Design review of a minibinder for a bacterial GAF domain-containing protein

Target sequence: MKTRGNGAQEPSGLDLIRIVSDFAADSGTIHFLGEDGLLHLAAATPGIPDVVLATIRTIPVGKGMAGLAVERKAPVNACNLQTDTSGDVRAGAKATGLAGSIVVPIFDGDAAVGALGVANRAERTFKDDEIARLIEEGRRLATARTSLSGKN

Starting binder sequence: DRIKKYYYSKNTMLARNKDKEKIKKLKKELKENGYAALIFEEPSEDDDDDNSYDWSVLAVKKDGSEPDEKDFTDKDFTYTLV

Predicted complex (target, then binder):
């Protein structure tokens, strides 16, 4: 199978910038589920504090917005991370200075294989059509990852 | 030390300026020229403390091609191609 000639080690990074820009968000992250059963950070936009990045580098399923999105196979949102009382938001997320946030599962078929998150500094409620488009972006990311593994 | 916290390695241009309004104008122009663009703020890397911030725009062409040098000609900005 021919590999892509574009260097390929960072396909999710370029897509993440495009996704965040297209959704008029301020930041974003991509995690993929590893063989160890943990979500591993694959891409992040700039501006996330180093202490937060260290905390989110690996995320257990069921923990935080990303871990819950994978566990629930459903979007997890907070209209304002700074004032959220739902219990879905870990204290480290508040250190980002971000407010409106959503994380969607990344699907490969019916399996949640990762998490795609976007956030704004202002309060935001993501509309159903935006959520659906974000899930579709996640499916594209999963497909791109599978193609790099040599599967047709 | 600064490990790969940005997984956006190629075909990405970073433009810096201390003036937020200049950065906002550049972002707008870049988006008109087919780039996806994000603004972020970092504390200045010179020896100043919290009173000095660098504003940045991170830009990538939506079609996946390399940044066009003609879009990054204003010498008032510091440019870094990733």
């Amino acid at each position: 199978m021919k590999t892509r000639g574009n260097g390929a080690q960072e396909p999710s990074g370029l897509d993440l910038i495009r996704i965040v820009s297209d959704f008029a968000a301020d930041s974003g992250t991509i995690h993929f589920l590893g063989e160890d059963g943990l979500l591993h950070l694959a891409a992040a936009t700039p501006g996330i504090p180093d202490v937060v990045l260290a905390t989110i580098r690996t995320i257990p399923v069921g923990k935080g917005m990303a871990g819950l999105a994978v566990e629930r196979k459903a979007p997890v949102n907070a209209c304002n991370l700074q004032t959220d009382t739902s219990g879905d938001v870990r204290a480290g997320a508040k250190a980002t200075g971000l407010a409106g946030s959503i994380v969607v599962p990344i699907f490969d078929g019916d399996a949640a294989v990762g998490a795609l998150g976007v956030a704004n500094r202002a309060e935001r409620t993501f509309k159903d059509d935006e959520i659906a488009r974000l899930i579709e972006e996640g499916r594209r990311l999963a497909t791109a990852r599978t193609s790099l593994s040599g599967k047709n | 030390d600064r490990i790969k916290k940005y997984y956006y390695s190629k075909n990405t241009m970073l433009a810096r300026n201390k003036d937020k309004e200049k950065i906002k104008k550049l972002k707008k122009e870049l988006k008109e020229n087919g780039y996806a663009a994000l603004i972020f703020e970092e504390p200045s890397e010179d020896d100043d403390d919290d009173n000095s911030y660098d504003w940045s725009v991170l830009a990538v062409k939506k079609d996946g091609s390399e940044p066009d040098e003609k879009d990054f000609t204003d010498k008032d900005f510091t440019y870094t191609l990733v």

All structures and binding effects described here are computed predictions, not measurements.

The first variant, Arg2Met + Leu38Arg, is predicted to bind far worse than the starting design. The binder's Arg2 is a loop residue with no lasting target contact, whereas Leu38, on its second strand, rests against the target's Ile17, Val20, Ser21 and Thr45. After the changes, no reliable bound pose emerges. A charge in that largely nonpolar patch is the likelier cause, though the pair does not isolate it.

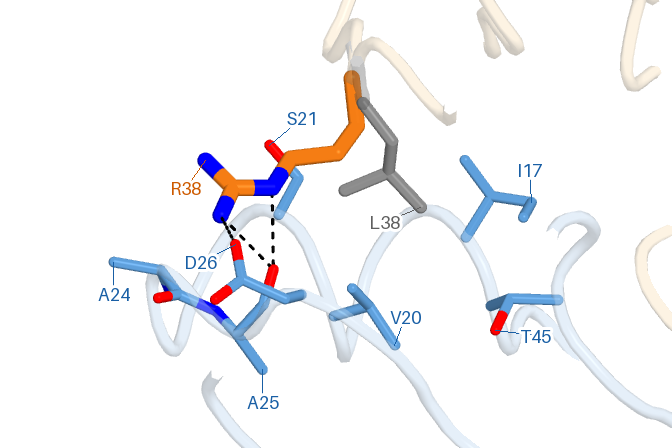
Leu38Arg near the target's Ile17, Val20, Ser21 and Thr45, with the old side chain gray, the new one orange and target residues blue. Only one of the repeated predictions is pictured each time, with dashes for its possible hydrogen bonds; the text goes by what most predictions agree on, which may be fewer bonds.

Asn51Gly is expected to make little difference. Neither residue at this binder loop position holds a steady contact with the target, so although the pose shifts, there is no direct interaction to lose. The starting design remains the current lead.

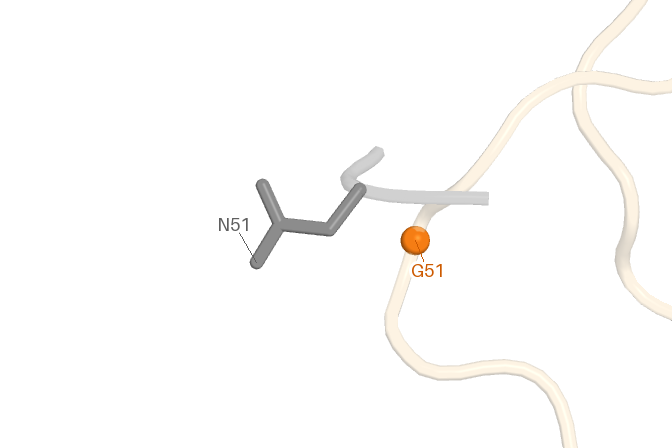
Asn51Gly, with the old binder laid onto the new pose and no target residue close enough to draw.

With Phe40Tyr, predicted binding stays about level. Phe40, on the binder's second strand, lies against the target's Pro46, and tyrosine keeps that contact while also reaching Gly47. Aromatic rings stack well on proline, which may be why both serve. The change is not kept.

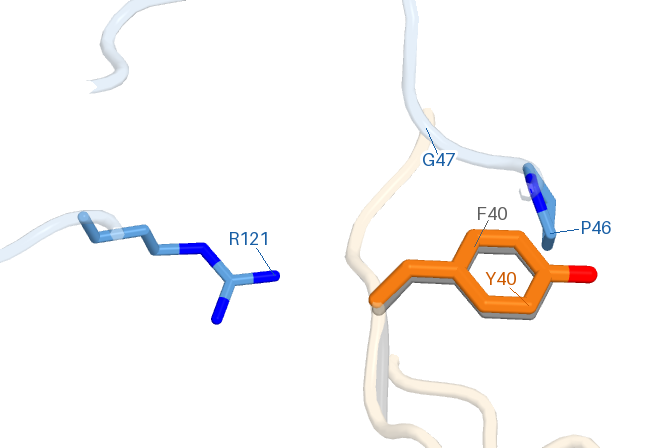
Phe40Tyr beside the target's Pro46, Gly47 and Arg121.

Lys10Arg + Leu38Glu is expected to hurt badly. The binder's Lys10, in a loop, only grazes the target's Gly7, and arginine preserves its charge. Glutamate, however, puts a carboxylate where Leu38 meets the target's Ile17 and Val20, and the variant has no dependable pose. Suspicion again falls on position 38, and again a second change clouds the reading.

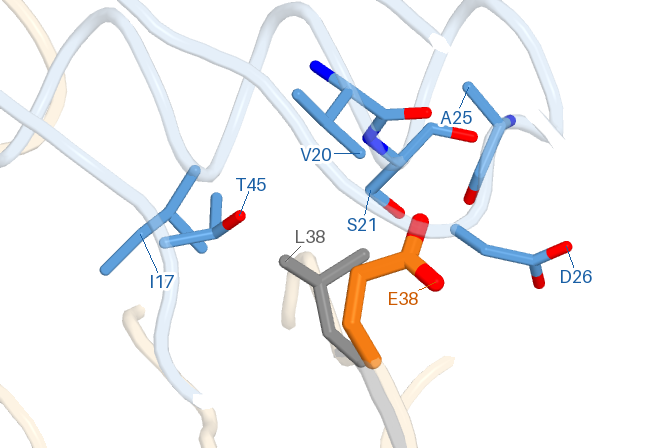
Leu38Glu near the target's Ile17, Val20, Ser21 and Thr45, with the variant laid onto the earlier design's pose.

Leu38Gln on its own is predicted to bind far worse. Leucine's packing against the target's Ile17, Val20, Ser21 and Thr45 gives way to an uncertain pose. Glutamine is neutral and similar in size, so polarity alone seems enough to spoil this site, probably because an amide is costly to strip of water against nonpolar neighbors.

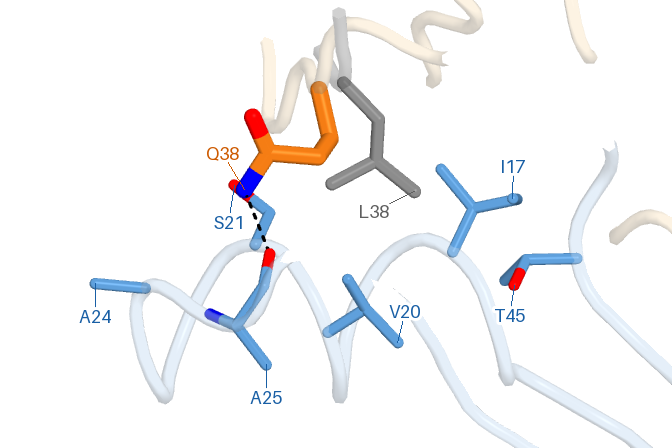
Leu38Gln among the target's Ile17, Val20, Ser21 and Thr45.

For Ser9Trp + Leu58Gly, the prediction is worse binding. The binder's loop residue Ser9 has no stable contact, while Leu58, on the third strand, spans the target's Ile17 and Pro46. The variant cannot be placed with confidence. Glycine removes a nonpolar side chain and may loosen the strand, but the bulky tryptophan could also contribute.

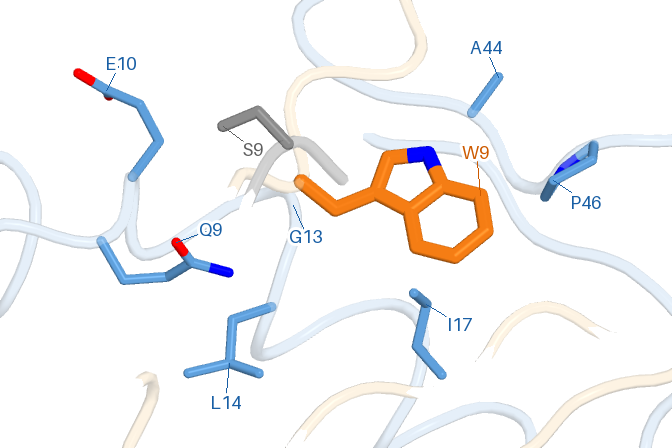
Ser9Trp near the target's Glu10, Gly13, Leu14 and Ile17.

Lys10Val is expected neither to help nor to hurt. The pose moves, and this binder position trades a faint touch on the target's Gly7 for an equally faint one on Leu14. It appears too peripheral for its charge to matter much, and lysine stays.

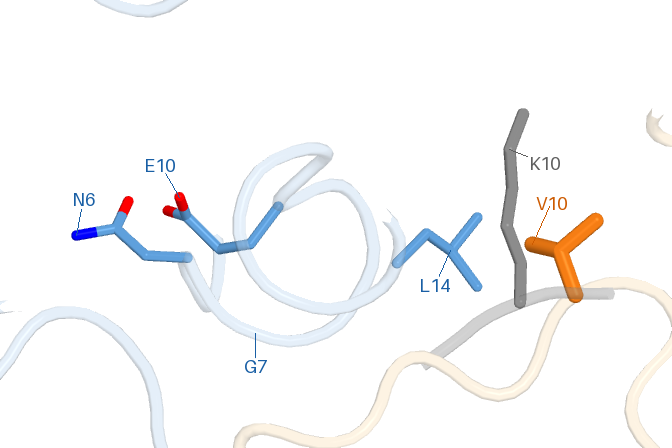
Lys10Val near the target's Gly7, Glu10 and Leu14.

Phe40Met is predicted to weaken binding sharply. The binder's ring on the target's Pro46 is gone, and no credible pose remains. Since tyrosine is tolerated here, the site seems to need a flat aromatic face, which methionine's flexible chain cannot supply despite being hydrophobic.

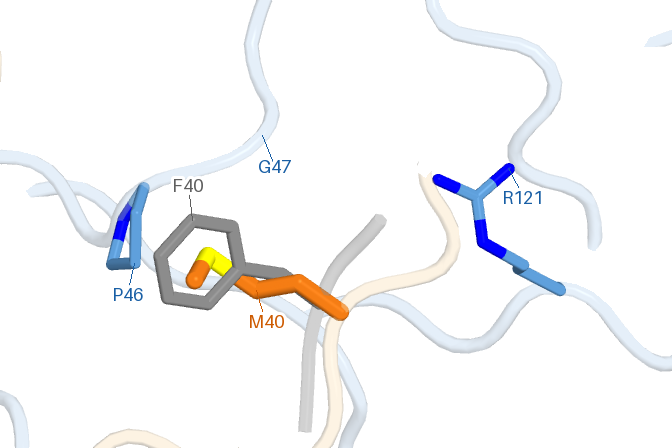
Phe40Met beside the target's Pro46, Gly47 and Arg121.

Lys5Tyr is predicted to bind better. In this binder loop, lysine only brushes the target's Ala44 and Leu53, whereas tyrosine settles against Leu41, plausibly because a ring offers leucine a broader nonpolar surface. The pose shifts too: the binder's Lys31 gains a hydrogen bond to the backbone of the target's Ser21, and the binder's Ala36 now packs against the target's Ile17. The benefit may therefore be spread across the interface. This variant becomes the current lead.

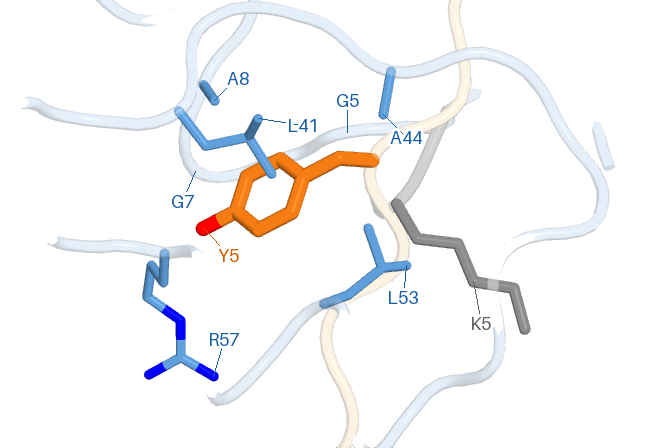
Lys5Tyr with the target's Leu41, Ala44, Leu53 and Arg57.

Tyr6Val leaves predicted binding essentially unchanged. In the current lead, the binder's loop residue Tyr6 just skims the target's Ala44; valine, in a shifted pose, sits more closely against Ala44 and Pro46. The added contact brings no evident benefit, and tyrosine is retained.

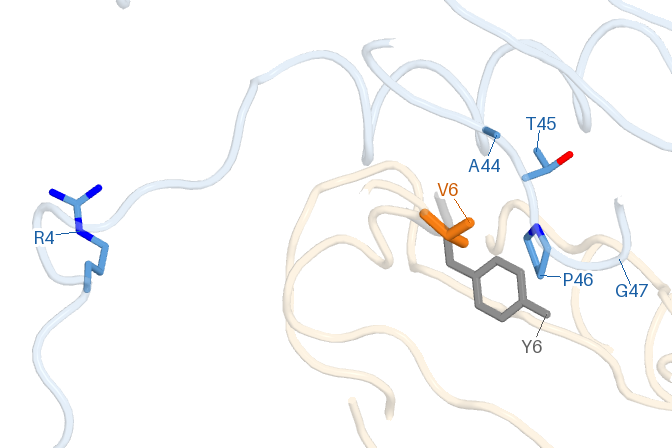
Tyr6Val near the target's Ala44, Thr45 and Pro46.

Ala36Glu is expected to hurt a great deal. Ala36, on the binder's second strand, nestles against Ile17 and Arg18 of a target helix, and with glutamate the pose becomes unreliable. A salt bridge to Arg18 might look attractive, but the likelier reading is that this close approach cannot accommodate the extra bulk, the charge, or both.

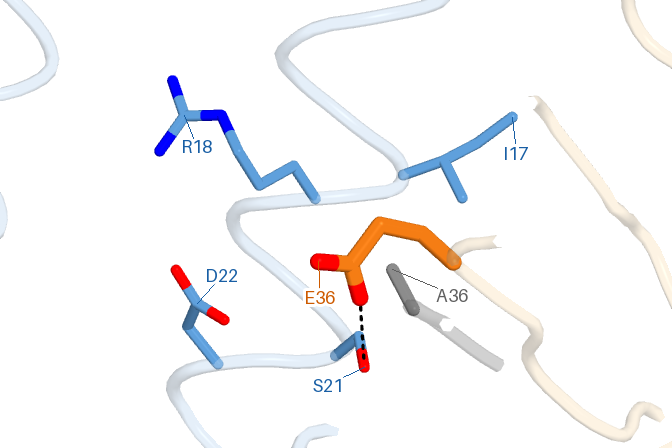
Ala36Glu facing the target's Ile17, Arg18, Ser21 and Asp22.

Ser9Ala is expected to help. The binder's Ser9 lies against the target's Leu14 in the current lead, while alanine makes only slight contact with Glu10. The pose adjusts, and the binder's Lys62 gains packing against the target's Arg18. The local contacts do not explain the improvement, which may come from that repositioning. Ala9 is carried forward with Tyr5.

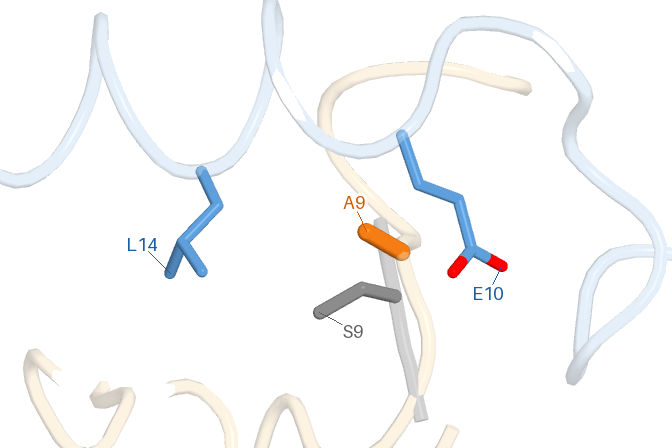
Ser9Ala near the target's Glu10 and Leu14.

Leu38Ile + Asp50Pro is predicted to bind about as well as the current lead. Isoleucine keeps the target's Val20, Ser21 and Thr45 but lets go of Ile17, and in the shifted pose the binder's Ala36 picks up the target's Arg18. Binder loop position 50 stays clear of the target with either residue. Position 38 thus seems to accept a different shape if it stays nonpolar. Neither change is adopted.

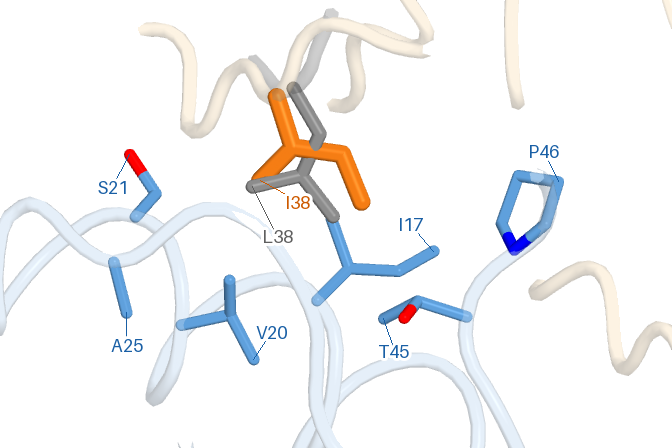
Leu38Ile among the target's Ile17, Val20, Ser21 and Thr45.

Ala9Lys + Lys61Glu improves predicted binding. Neither binder position gains a contact: Lys9 loses alanine's light touch on the target's Glu10, and Glu61 grazes the target's Leu14 just as lysine does. Instead the pose shifts, and the binder's Tyr6 packs against the target's Leu41 and Arg57 and forms a backbone-to-backbone hydrogen bond with Ala44. The effect looks indirect and cannot be assigned to either change alone. Both join Tyr5 in the current lead.

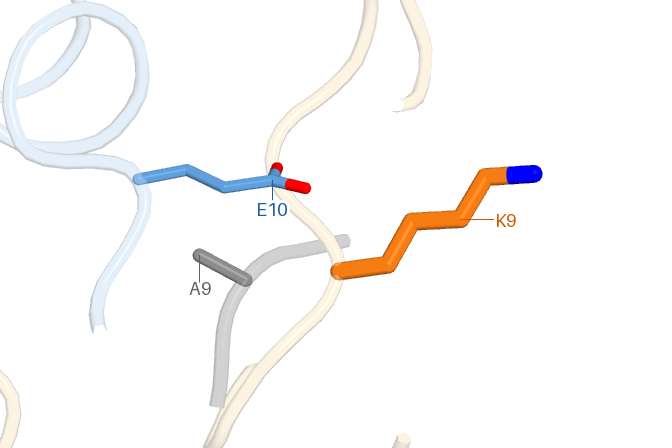
Ala9Lys near the target's Glu10.

Predicted binding falls steeply with Leu58Ser. Leucine on the binder's third strand packs against the target's Ile17 and Pro46, which serine scarcely reaches. As the pose shifts, the binder's Tyr8 leaves the target's Gly13 and Leu14 for Pro46, and the binder's Tyr6 loses the target's Arg57. This single change suggests that nonpolar bulk at position 58 helps seat the whole binder, in keeping with the earlier variant carrying glycine there.

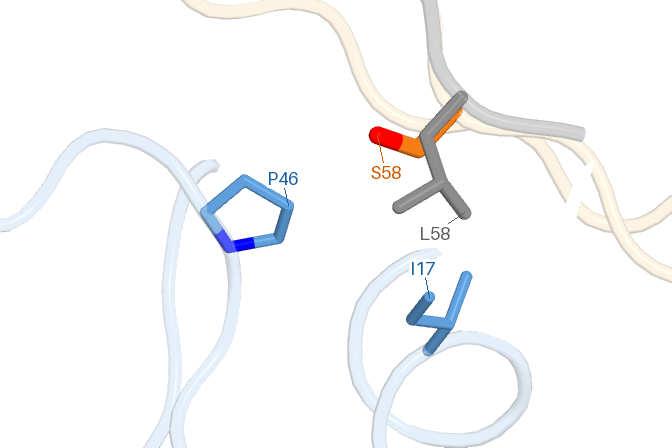
Leu58Ser beside the target's Ile17 and Pro46.

Leu38Met is expected to be roughly neutral. Methionine keeps the target's Val20 and Thr45 and exchanges Ile17 and Ser21 for Pro46, while the backbone hydrogen bond from the binder's Ile39 to the target's Arg121 disappears. Like isoleucine, it supports the inference that nonpolar character matters more here than exact shape. Leucine stays.

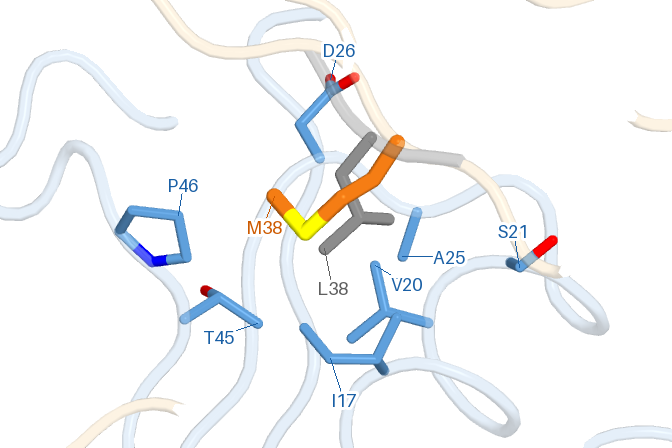
Leu38Met among the target's Ile17, Val20, Thr45 and Pro46.

Tyr6Glu has little effect on predicted binding. Glutamate gives up the binder's Tyr6 contacts with the target's Leu41, Arg57 and Ala44, and neighboring Tyr7 loses its packing on the target's Ala44 and its hydrogen bond to the Ile48 backbone. In the shifted pose, the binder's Tyr5 takes over Leu41, which may partly compensate. The change is set aside.

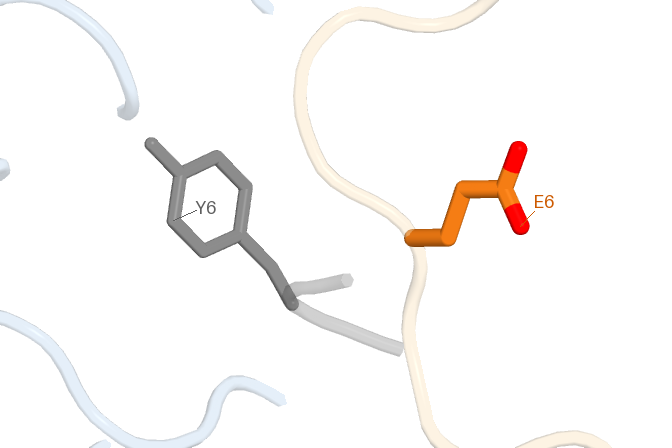
Tyr6Glu, with the old binder laid onto the new pose and no target residue close enough to draw.

Tyr6Trp is likewise predicted to match the current lead. Tryptophan rests on the target's Pro46 in place of Leu41, Arg57 and Ala44, and the binder's Tyr7 again loses the target's Ala44 and Ile48. The binder's Arg2 gains a salt bridge with the target's Asp50. With such different residues tolerated at position 6, this loop seems to have several comparable ways to sit. Tyrosine remains.

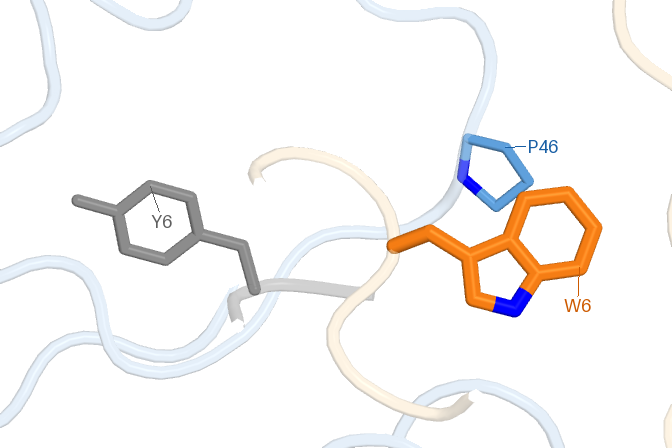
Tyr6Trp beside the target's Pro46, with the old binder laid onto the new pose.

Val60Ala is expected to hurt. On the binder's third strand, valine covers the target's Leu14 and Ile17, whereas alanine only just reaches Leu14. Removing two methyl groups probably leaves this nonpolar face of the target helix poorly covered, and valine is kept.

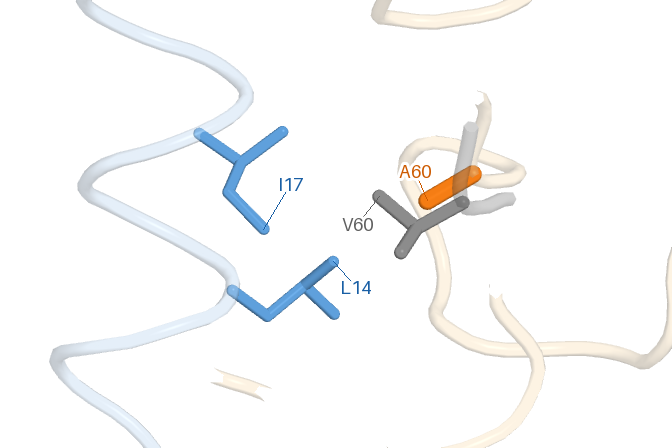
Val60Ala beside the target's Leu14 and Ile17.

The best design overall carries Lys5Tyr + Ser9Lys + Lys61Glu relative to the start, with position 9 reached by way of alanine. It is predicted to bind far better than the starting design, with a confidently modelled interface.

Final binder sequence: DRIKYYYYKKNTMLARNKDKEKIKKLKKELKENGYAALIFEEPSEDDDDDNSYDWSVLAVEKDGSEPDEKDFTDKDFTYTLV

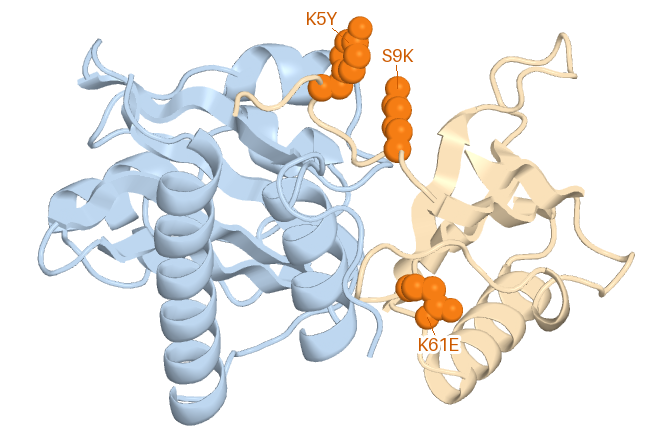
The whole final complex, with the target pale blue, the binder pale orange and side chains that differ from the start as orange spheres.

The predictions favor a binder that covers the target's helical Leu14, Ile17 and Val20, and its loop residues Thr45 and Pro46, with nonpolar side chains presented on strands. Binder position 38 suits leucine, isoleucine or methionine, and position 40 an aromatic ring against the target's Pro46. Leucine at 58 and valine at 60 supply needed bulk, while alanine fits the close approach at 36. Around this core, the modelled binder forms backbone hydrogen bonds from Ala37 and Ile39 to the target's Ser21 and Arg121, a hydrogen bond from Lys31 to the target's Ser21 backbone, and a salt bridge from Lys62 to the target's Asp22. The binder's Tyr7 lies along the target's Ala44 to Pro46, and its Tyr8 against the target's Leu14 and Ile17. These supporting residues are untested by substitution.

The predictions disfavor polar or charged residues at binder position 38, glutamate at 36, loss of the ring at 40, and small side chains at 58 or 60. Positions 6, 10 and 51 tolerate the changes tried. Tyrosine at 5 and the pairing of Lys9 with Glu61 are favored, apparently for how they seat the binder, since none holds a firm target contact in the final model. The most promising approach is therefore to preserve the nonpolar core and explore its edges.